Scientist: A single cysteine lies in this site on the target, a putative carboxymethylenebutenolidase from Synechocystis sp. The binder is an antibody Fv, numbered sequentially along each chain.

The target is: MTVDIKTTLVTIPNQNLQIAGYLAEPVAVGQYPVVIVIQEIFGVNSHIRDVTERVAKEGYVAIAPAIYQRQAPGFEEGYTPEGIEAGRKLKDQTSSAEILSDLEATIAYAQTLPNVKPEEVGLIGFCFGGWIVYLGASLPTVKATASFYGAGIPHWAPGTAEPPITYTDKIQGTLYAFFGLEDTSIPMADTEQIEQALTKYQVNHKIFRYPGADHGFFCDQRASYNAEAAADAWQKVKQLFQTELK

The starting design is: VH: QVQLVQSGAEVKKPGSSVKVSCKASGGTFSSYAISWVRQAPGQGLEWMGGIIPIFGTTNYAQKFQGRVTITADKSTSTAYMELSSLRSEDTAVYYCARDRYDFWSGYSGMDVWGQGTTVTVSS VL: QSVLTQPPSASGTPGQRVTISCSGSSSNIGSDTVNWYQQLPGTAPKLLIYDNNQRPSGVPDRFSGSKSGTSASLAISGLQSEDEADYYCAAWDDSLRGPVFGGGIKLTVL

Predicted complex (target, then binder):
Amino acid sequence: MTVDIKTTLVTIPNQNLQIAGYLAEPVAVGQYPVVIVIQEIFGVNSHIRDVTERVAKEGYVAIAPAIYQRQAPGFEEGYTPEGIEAGRKLKDQTSSAEILSDLEATIAYAQTLPNVKPEEVGLIGFCFGGWIVYLGASLPTVKATASFYGAGIPHWAPGTAEPPITYTDKIQGTLYAFFGLEDTSIPMADTEQIEQALTKYQVNHKIFRYPGADHGFFCDQRASYNAEAAADAWQKVKQLFQTELK
Amino acid sequence: QVQLVQSGAEVKKPGSSVKVSCKASGGTFSSYAISWVRQAPGQGLEWMGGIIPIFGTTNYAQKFQGRVTITADKSTSTAYMELSSLRSEDTAVYYCARDRYDFWSGYSGMDVWGQGTTVTVSS
Amino acid sequence: QSVLTQPPSASGTPGQRVTISCSGSSSNIGSDTVNWYQQLPGTAPKLLIYDNNQRPSGVPDRFSGSKSGTSASLAISGLQSEDEADYYCAAWDDSLRGPVFGGGIKLTVL
């Protein structure tokens, strides 16, 4: 059921900012929904490029914007202590308002592409990207959101901004959240707070909790990879996008 | 309530090696690093190196590079530190610690410590 | 020589406020957070303060931390006899690619 794809390095304009992007799209002529793929703390690295390609192979135009474009253009790190510290520092320097603006710019850029259906926008993101896509789900154009192990959703935002959970009443699309039960970065109580907020504001949602899975269980480039959880989560992502992006 | 339990005291001759174990119980051996810190008699704390078990990557202080090997076994929740080419100045208490090196929270220090393993190097 | 500099000792009397200093550089305290450890005689160190000024559960609120520029301070108000210990500051160092400790300061309660 997968399709042939091509990949391109692109530039996404946002006023005076030129955001680097990794674009993957079906080769076949057609009109495809867009899915924005959001990085971990490590930039748009080989894992995020791989996910972008996997999404495109399912029949979507997939684009991964460089979230750190203002802080560190070209930033890309692997899974090392140095990469963690550098990526975490950049995460703490971000702005919720700028992230939302850059997501909107990415959507607008995608809509200039001749093979993109307007108004058919999905989000998928991992760790920091899980946090970002929860926040981005508040954008009215977003129809489907897959948030993977998003830490800090109930409690953290950069600067003086409110945490993403406070935006839950603005979510109009469907949101799937994916958590590993062994993930000590995201206590069970946080996942329960998220579920309670989504229920309270009547957001169409599902929460998937994976026994034996740790933070980063979807990434097959890390020792924490959990093949069974990753395969199940991927099936749920495909179902979500198939149902909600027409 | 995570606990770190270390192997027992060792007496070693110069030129030999020692391997100290550190078993985690009462919690997950997950996204935290396991660091090794030593303290010579009457001296301060000295970081030797650590391992991030979910990545399988290690980091060593330059002073110990080439003499220290740190490994972890996720299936038994046990980390190991092996120090080779022992000298009398390696006589110290060796601690393992859960290093709160969370991807999200960042570096938050060593929140759980083992009881220490005394290694005495004498001829 | 320690990467982070602490005075070797300090003293105070019960009920006093004592401030313990720690000096670093732009590669450690200046770019990252500071942690503090208390080590009672004959025991393993204990995390006392993390993320500059946060207390783990069970640490009394008379312990507080702060950071300014490349320097950090641990303050102990309402000093008690059980506070007699060695105190270490620590931070991640970008140049050395790992955690570094101060030399430790022995606090005596008179």

Colleague: Every structure and effect on binding here is computed, not measured. Each mutant is compared with the template, the best design so far.

Scientist: Is binding predicted tighter or looser after heavy-chain phenylalanine 55 to glutamine, with light-chain aspartate 32 to tryptophan and tryptophan 92 to lysine?

Colleague: The start has no reliable pose, so its contacts are unknown. Neither, really: the mutant is predicted to fare just as poorly, and is also unplaced.

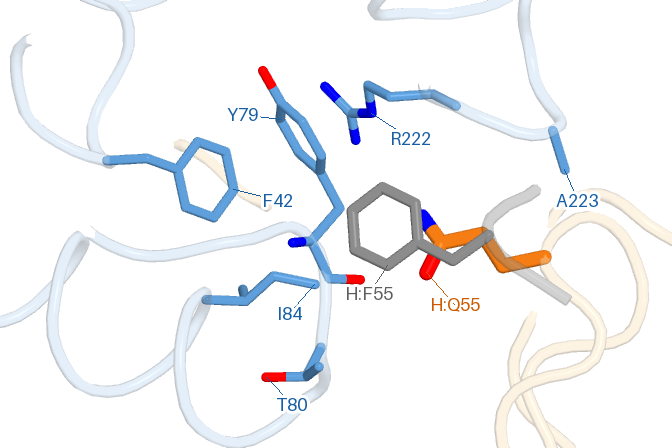
Heavy-chain phenylalanine 55 to glutamine beside target Phe42 and Tyr79, with the old side chain gray, the new orange and target residues blue. Only one of the repeated predictions is pictured each time, with dashes for its possible hydrogen bonds; the discussion ignores those that don't recur across predictions.

Scientist: Is binding lost with heavy-chain serine 31 to threonine, phenylalanine 55 to tryptophan and tyrosine 101 to phenylalanine?

Colleague: Predicted binding stays equally poor, again without a dependable pose. The start remains the template.

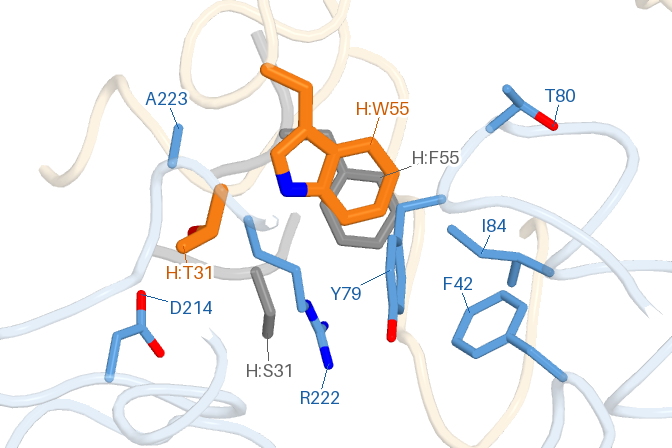
Heavy-chain phenylalanine 55 to tryptophan and serine 31 to threonine, with target Phe42, Tyr79 and Asp214.

Scientist: What is the expected effect of heavy-chain threonine 58 to alanine, arginine 100 to lysine and phenylalanine 103 to tyrosine, with light-chain arginine 97 to serine and proline 99 to tyrosine?

Colleague: They are expected to enhance binding, and this becomes the template. A pose emerges, with heavy-chain Tyr103 in CDR-H3 against target Ile84, His215 and Arg222. Light-chain Ser97 grazes target Glu82, and the other replacements make no lasting contact. None can be credited alone.

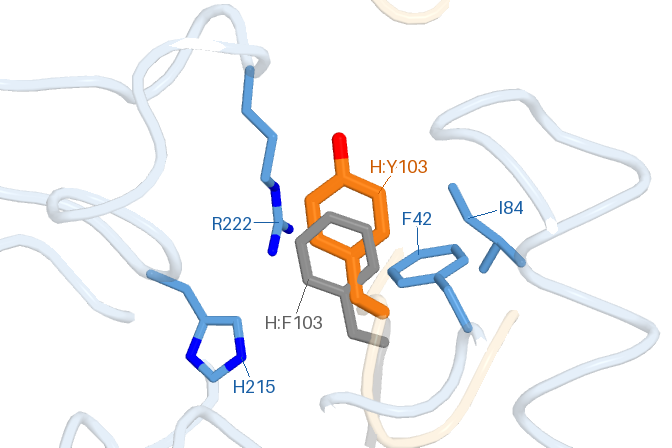
Heavy-chain phenylalanine 103 to tyrosine, with target Ile84, His215 and Arg222.

Scientist: What outcome is expected from light-chain aspartate 32 to threonine?

Colleague: This CDR-L1 aspartate forms salt bridges with target Arg88 and Lys89 but sits near the like-charged Glu85. Predicted binding is about unchanged, so the template stays. Threonine drops those contacts, while heavy-chain Phe55 gains target Thr80. Lost attraction may balance relieved repulsion.

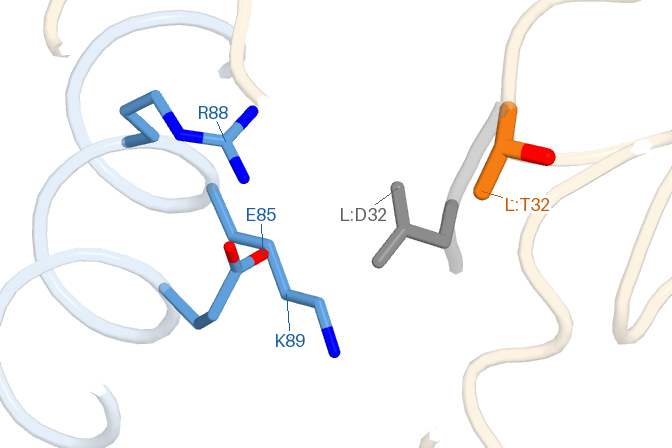
Light-chain aspartate 32 to threonine, with target Glu85, Arg88 and Lys89.

Scientist: Would heavy-chain serine 35 to asparagine and tyrosine 103 to phenylalanine make it bind differently?

Colleague: The serine has no stable contact, and the tyrosine touches target Ile84, His215 and Arg222. Modelled binding is essentially no different, and the template stands. The pose becomes uncertain, however, leaving no contacts to interpret.

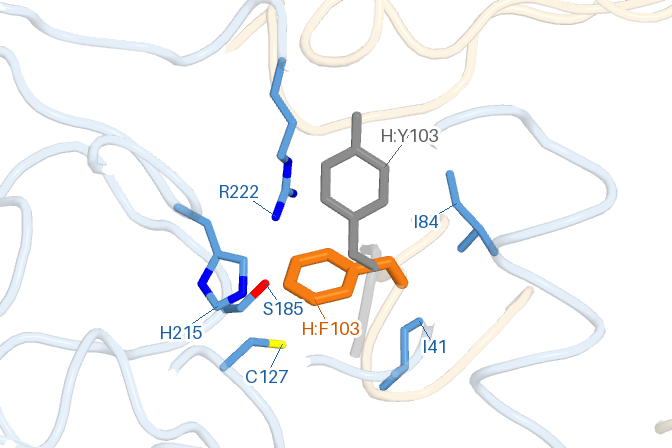
Heavy-chain tyrosine 103 to phenylalanine, with target Ile84, His215 and Arg222.

Scientist: Take heavy-chain serine 35 to asparagine and tyrosine 103 to isoleucine, with light-chain tyrosine 99 to valine. Agree or disagree: predicted binding improves?

Colleague: Of these, only heavy-chain Tyr103 touches the target, as before. Agree: predicted binding is far better, making this the template. Heavy-chain Ile103 meets target Ile41 and His215, while the other replacements stay out of steady contact. Heavy-chain Ser30 hydrogen-bonds to target Asp214, and heavy-chain Ile54 pairs backbones with target Ser224, though the salt bridge to target Arg88 goes. The replacements together may seat the loops better.

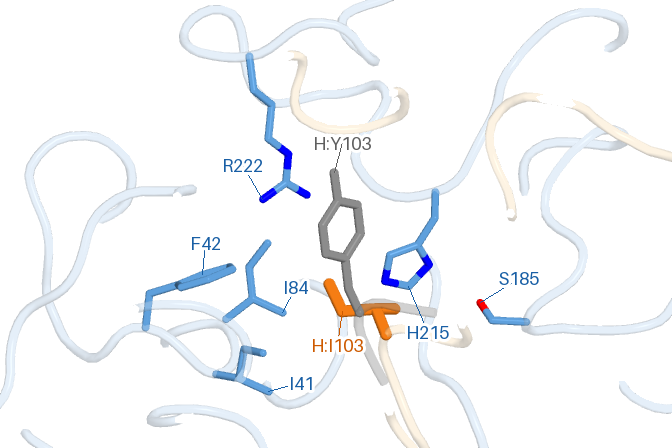
Heavy-chain tyrosine 103 to isoleucine, with target Ile41 and His215.

Scientist: Tighter or looser after heavy-chain alanine 33 to tyrosine and isoleucine 103 to methionine?

Colleague: The alanine, in CDR-H1, makes no consistent contact; the isoleucine touches target Ile41 and His215. Probably looser, by prediction, so neither is kept. The tyrosine reaches target Pro81 and the methionine target Ile84, while heavy-chain Ile54 loses packing against target His215 and Ser224. Losses around His215 may outweigh new hydrogen bonds elsewhere.

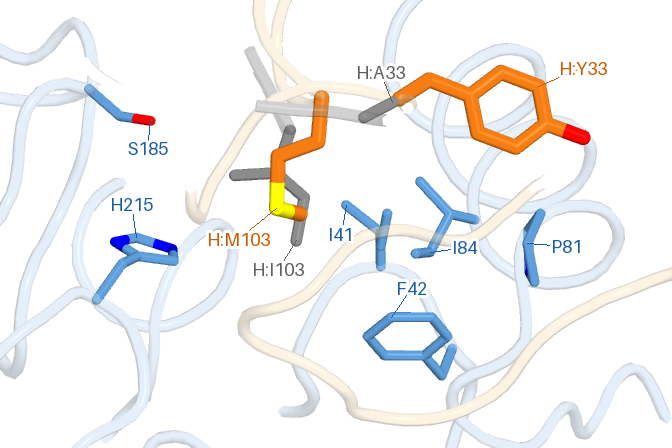
Heavy-chain isoleucine 103 to methionine and alanine 33 to tyrosine, with target Pro81, Ile84 and His215.

Scientist: Is binding lost with heavy-chain alanine 33 to tyrosine alone?

Colleague: No, predicted binding is gained, and the template takes it. The ring rests on target Pro81, which alanine did not reach, and aromatic faces suit proline rings. Heavy-chain Ile103 shifts from target Ile41 and His215 to Ile84, so that shift alone cannot explain the previous result. Methionine itself was probably the liability.

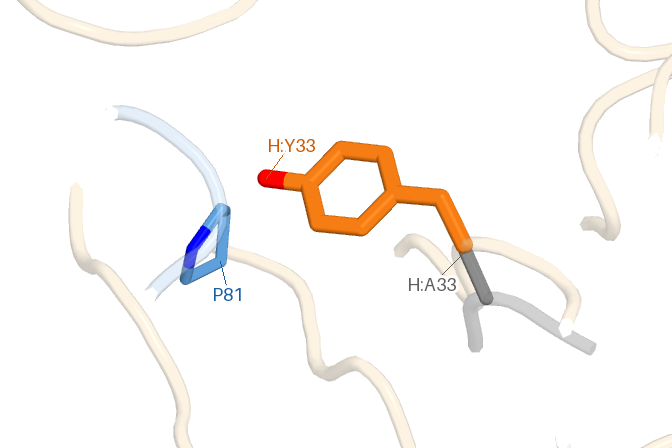
Heavy-chain alanine 33 to tyrosine, with target Pro81.

Scientist: Briefly, what should heavy-chain asparagine 35 to serine, tyrosine 101 to leucine and isoleucine 103 to phenylalanine do?

Colleague: Only the isoleucine has a steady partner, target Ile84. They probably diminish predicted binding and are dropped. The phenylalanine adds target Cys127 and His215, but heavy-chain Trp104 trades target Ile41, Ile84 and a hydrogen bond to Ser185 for Lys91 and Phe128. These contacts single out no cause.

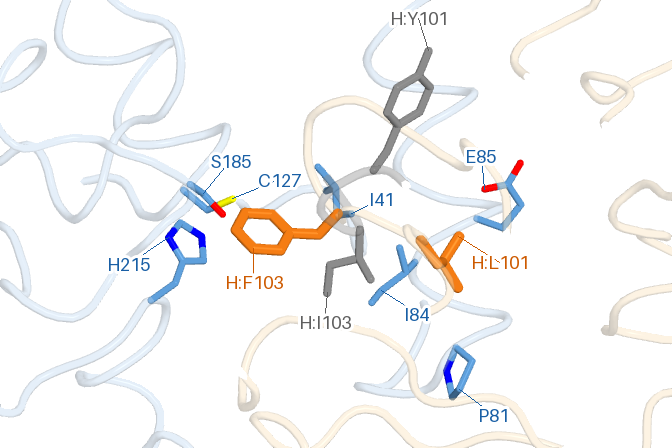
Heavy-chain isoleucine 103 to phenylalanine and tyrosine 101 to leucine, with target Ile84, Cys127 and His215.

Scientist: What outcome is expected from the same replacements at heavy-chain 35 and 103, with tyrosine 101 to tryptophan?

Colleague: From the same starting contacts, predicted binding is diminished, so the template holds. The new tryptophan lies against target Pro81, Ile84 and Glu85, hydrogen-bonding to the last, and heavy-chain Trp104 shifts as before. Extra contacts evidently guarantee nothing.

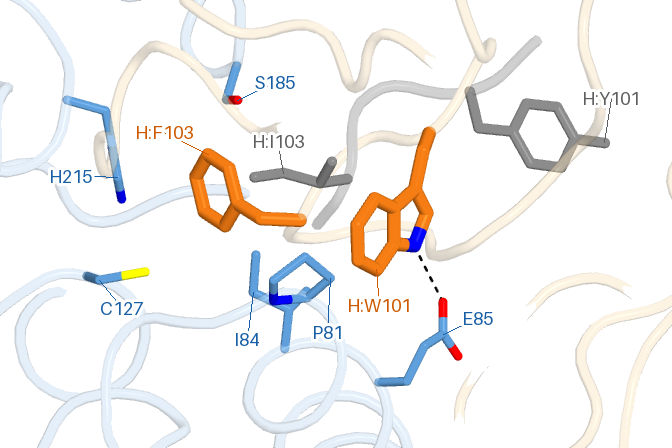
Heavy-chain isoleucine 103 to phenylalanine and tyrosine 101 to tryptophan, with target Pro81, Glu85 and Cys127.

Scientist: Would that pair at 35 and 103 change binding alongside heavy-chain glycine 27 to tyrosine?

Colleague: The glycine, in CDR-H1, has no regular target partner. Yes, the mutant is predicted to bind far more weakly and is discarded. The tyrosine finds no partner either, and heavy-chain Phe55 loses a backbone hydrogen bond to target Ala223. Replacing a flexible glycine might distort the loop.

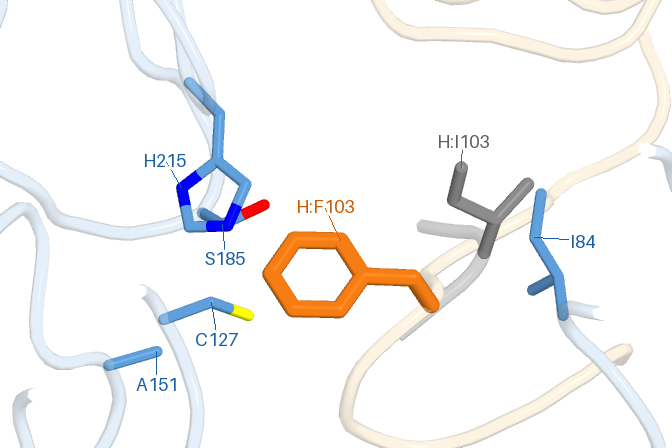
Heavy-chain isoleucine 103 to phenylalanine, with target Cys127, Ser185 and His215.

Scientist: Agree or disagree: heavy-chain isoleucine 103 to phenylalanine alone improves predicted binding?

Colleague: The isoleucine touches just target Ile84. Agree, it is predicted to bind better and becomes the template. The ring keeps Ile84 and adds target Ile41, Cys127 and His215, plausibly filling a largely nonpolar pocket. Heavy-chain Trp104 gains target Lys91 and Phe128. Suspicion for the three preceding losses thus falls on their shared heavy-chain Ser35, though it is not isolated.

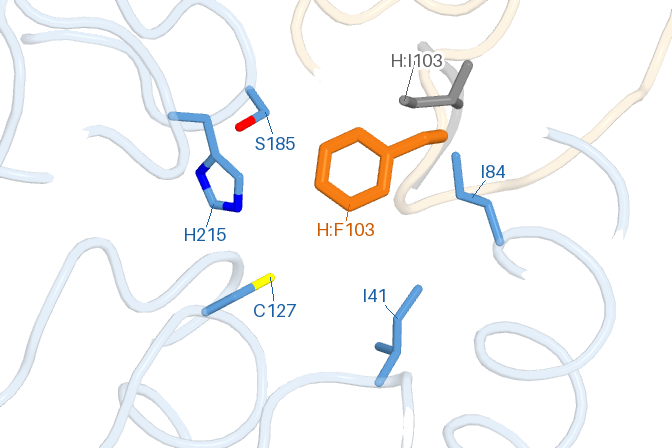
Heavy-chain isoleucine 103 to phenylalanine, with target Ile41, Ile84, Cys127 and His215.

Scientist: Tighter or looser after heavy-chain alanine 58 to leucine?

Colleague: This CDR-H2 alanine only brushes target Pro81. Far looser, by prediction, so alanine stays. No reliable pose remains; perhaps the larger side chain does not fit.

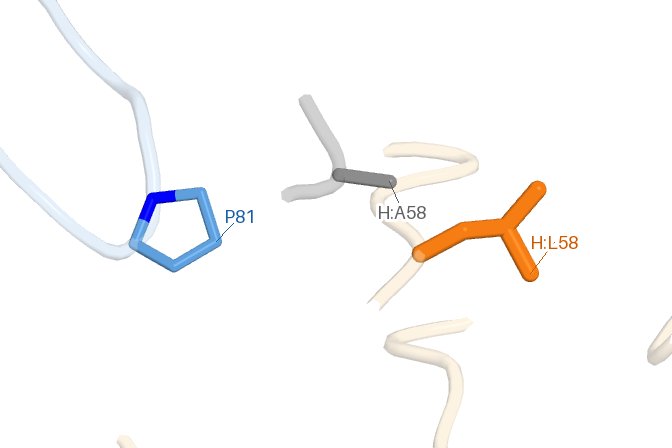
Heavy-chain alanine 58 to leucine, with target Pro81.

Scientist: Is binding lost with light-chain valine 99 to leucine?

Colleague: This CDR-L3 valine makes no sustained target contact. Yes, predicted binding declines sharply, and valine stays. Leucine makes none either, yet heavy-chain Thr28, Ser30 and Ser31 lose contacts with target Thr184 and Asp214. An indirect effect through the pairing of the chains is plausible.

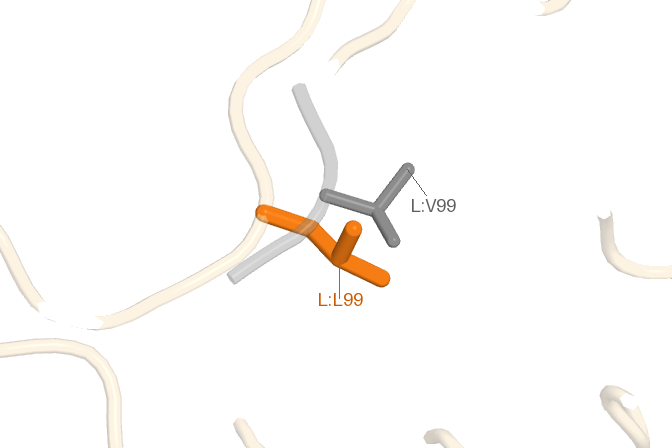
Light-chain valine 99 to leucine, with no target residue near enough to draw.

Scientist: What is the expected effect of heavy-chain tyrosine 101 to threonine?

Colleague: The tyrosine has no persistent target contact. The replacement is expected to diminish binding slightly and is not kept. Threonine has none either, so contacts do not explain it.

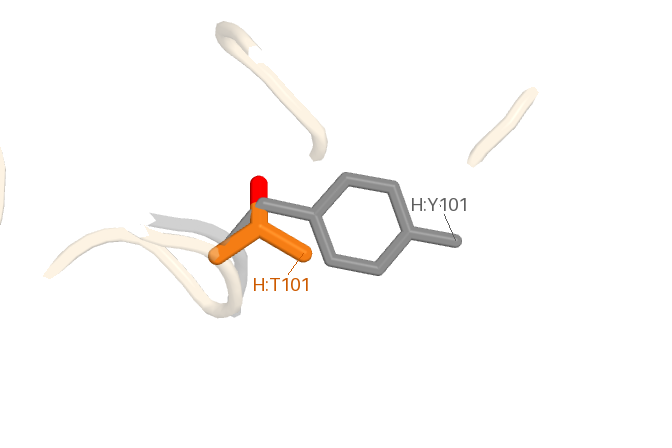
Heavy-chain tyrosine 101 to threonine, with no target residue near enough to draw.

Scientist: Which design is best overall?

Colleague: The template carrying heavy-chain Tyr33, Asn35, Ala58 and Lys100 with light-chain Ser97 and Val99, predicted to bind far better than the start. Heavy-chain 103 is back to its original phenylalanine.

Its sequence is: VH: QVQLVQSGAEVKKPGSSVKVSCKASGGTFSSYYINWVRQAPGQGLEWMGGIIPIFGTANYAQKFQGRVTITADKSTSTAYMELSSLRSEDTAVYYCARDKYDFWSGYSGMDVWGQGTTVTVSS VL: QSVLTQPPSASGTPGQRVTISCSGSSSNIGSDTVNWYQQLPGTAPKLLIYDNNQRPSGVPDRFSGSKSGTSASLAISGLQSEDEADYYCAAWDDSLSGVVFGGGIKLTVL

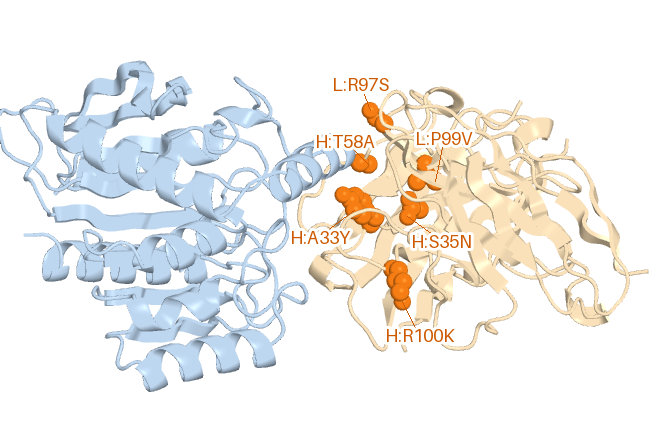
The final complex, target pale blue and binder pale orange, with side chains that differ from the start as orange spheres.

Scientist: What does this target want from a binder?

Colleague: The predictions favor an aromatic, nonpolar heavy-chain core: Phe103 and Trp104 around target Cys127, Phe55 against target Phe42 and Tyr79, Tyr33 on target Pro81, and Ile52 and Ile54 on target Ile84 and His215. At the edges, small hydroxyl side chains, heavy-chain Ser30 and Ser31, hydrogen-bond to target Asp214 and Thr184. Light-chain Asp32 and Asp94 pair with target Lys89, though the former seems dispensable.

Positions with little or no contact matter too. The predictions favor alanine at heavy-chain 58, valine at light-chain 99 and, less certainly, asparagine at heavy-chain 35. They argue against leucine at either of the first two, and probably against methionine at heavy-chain 103.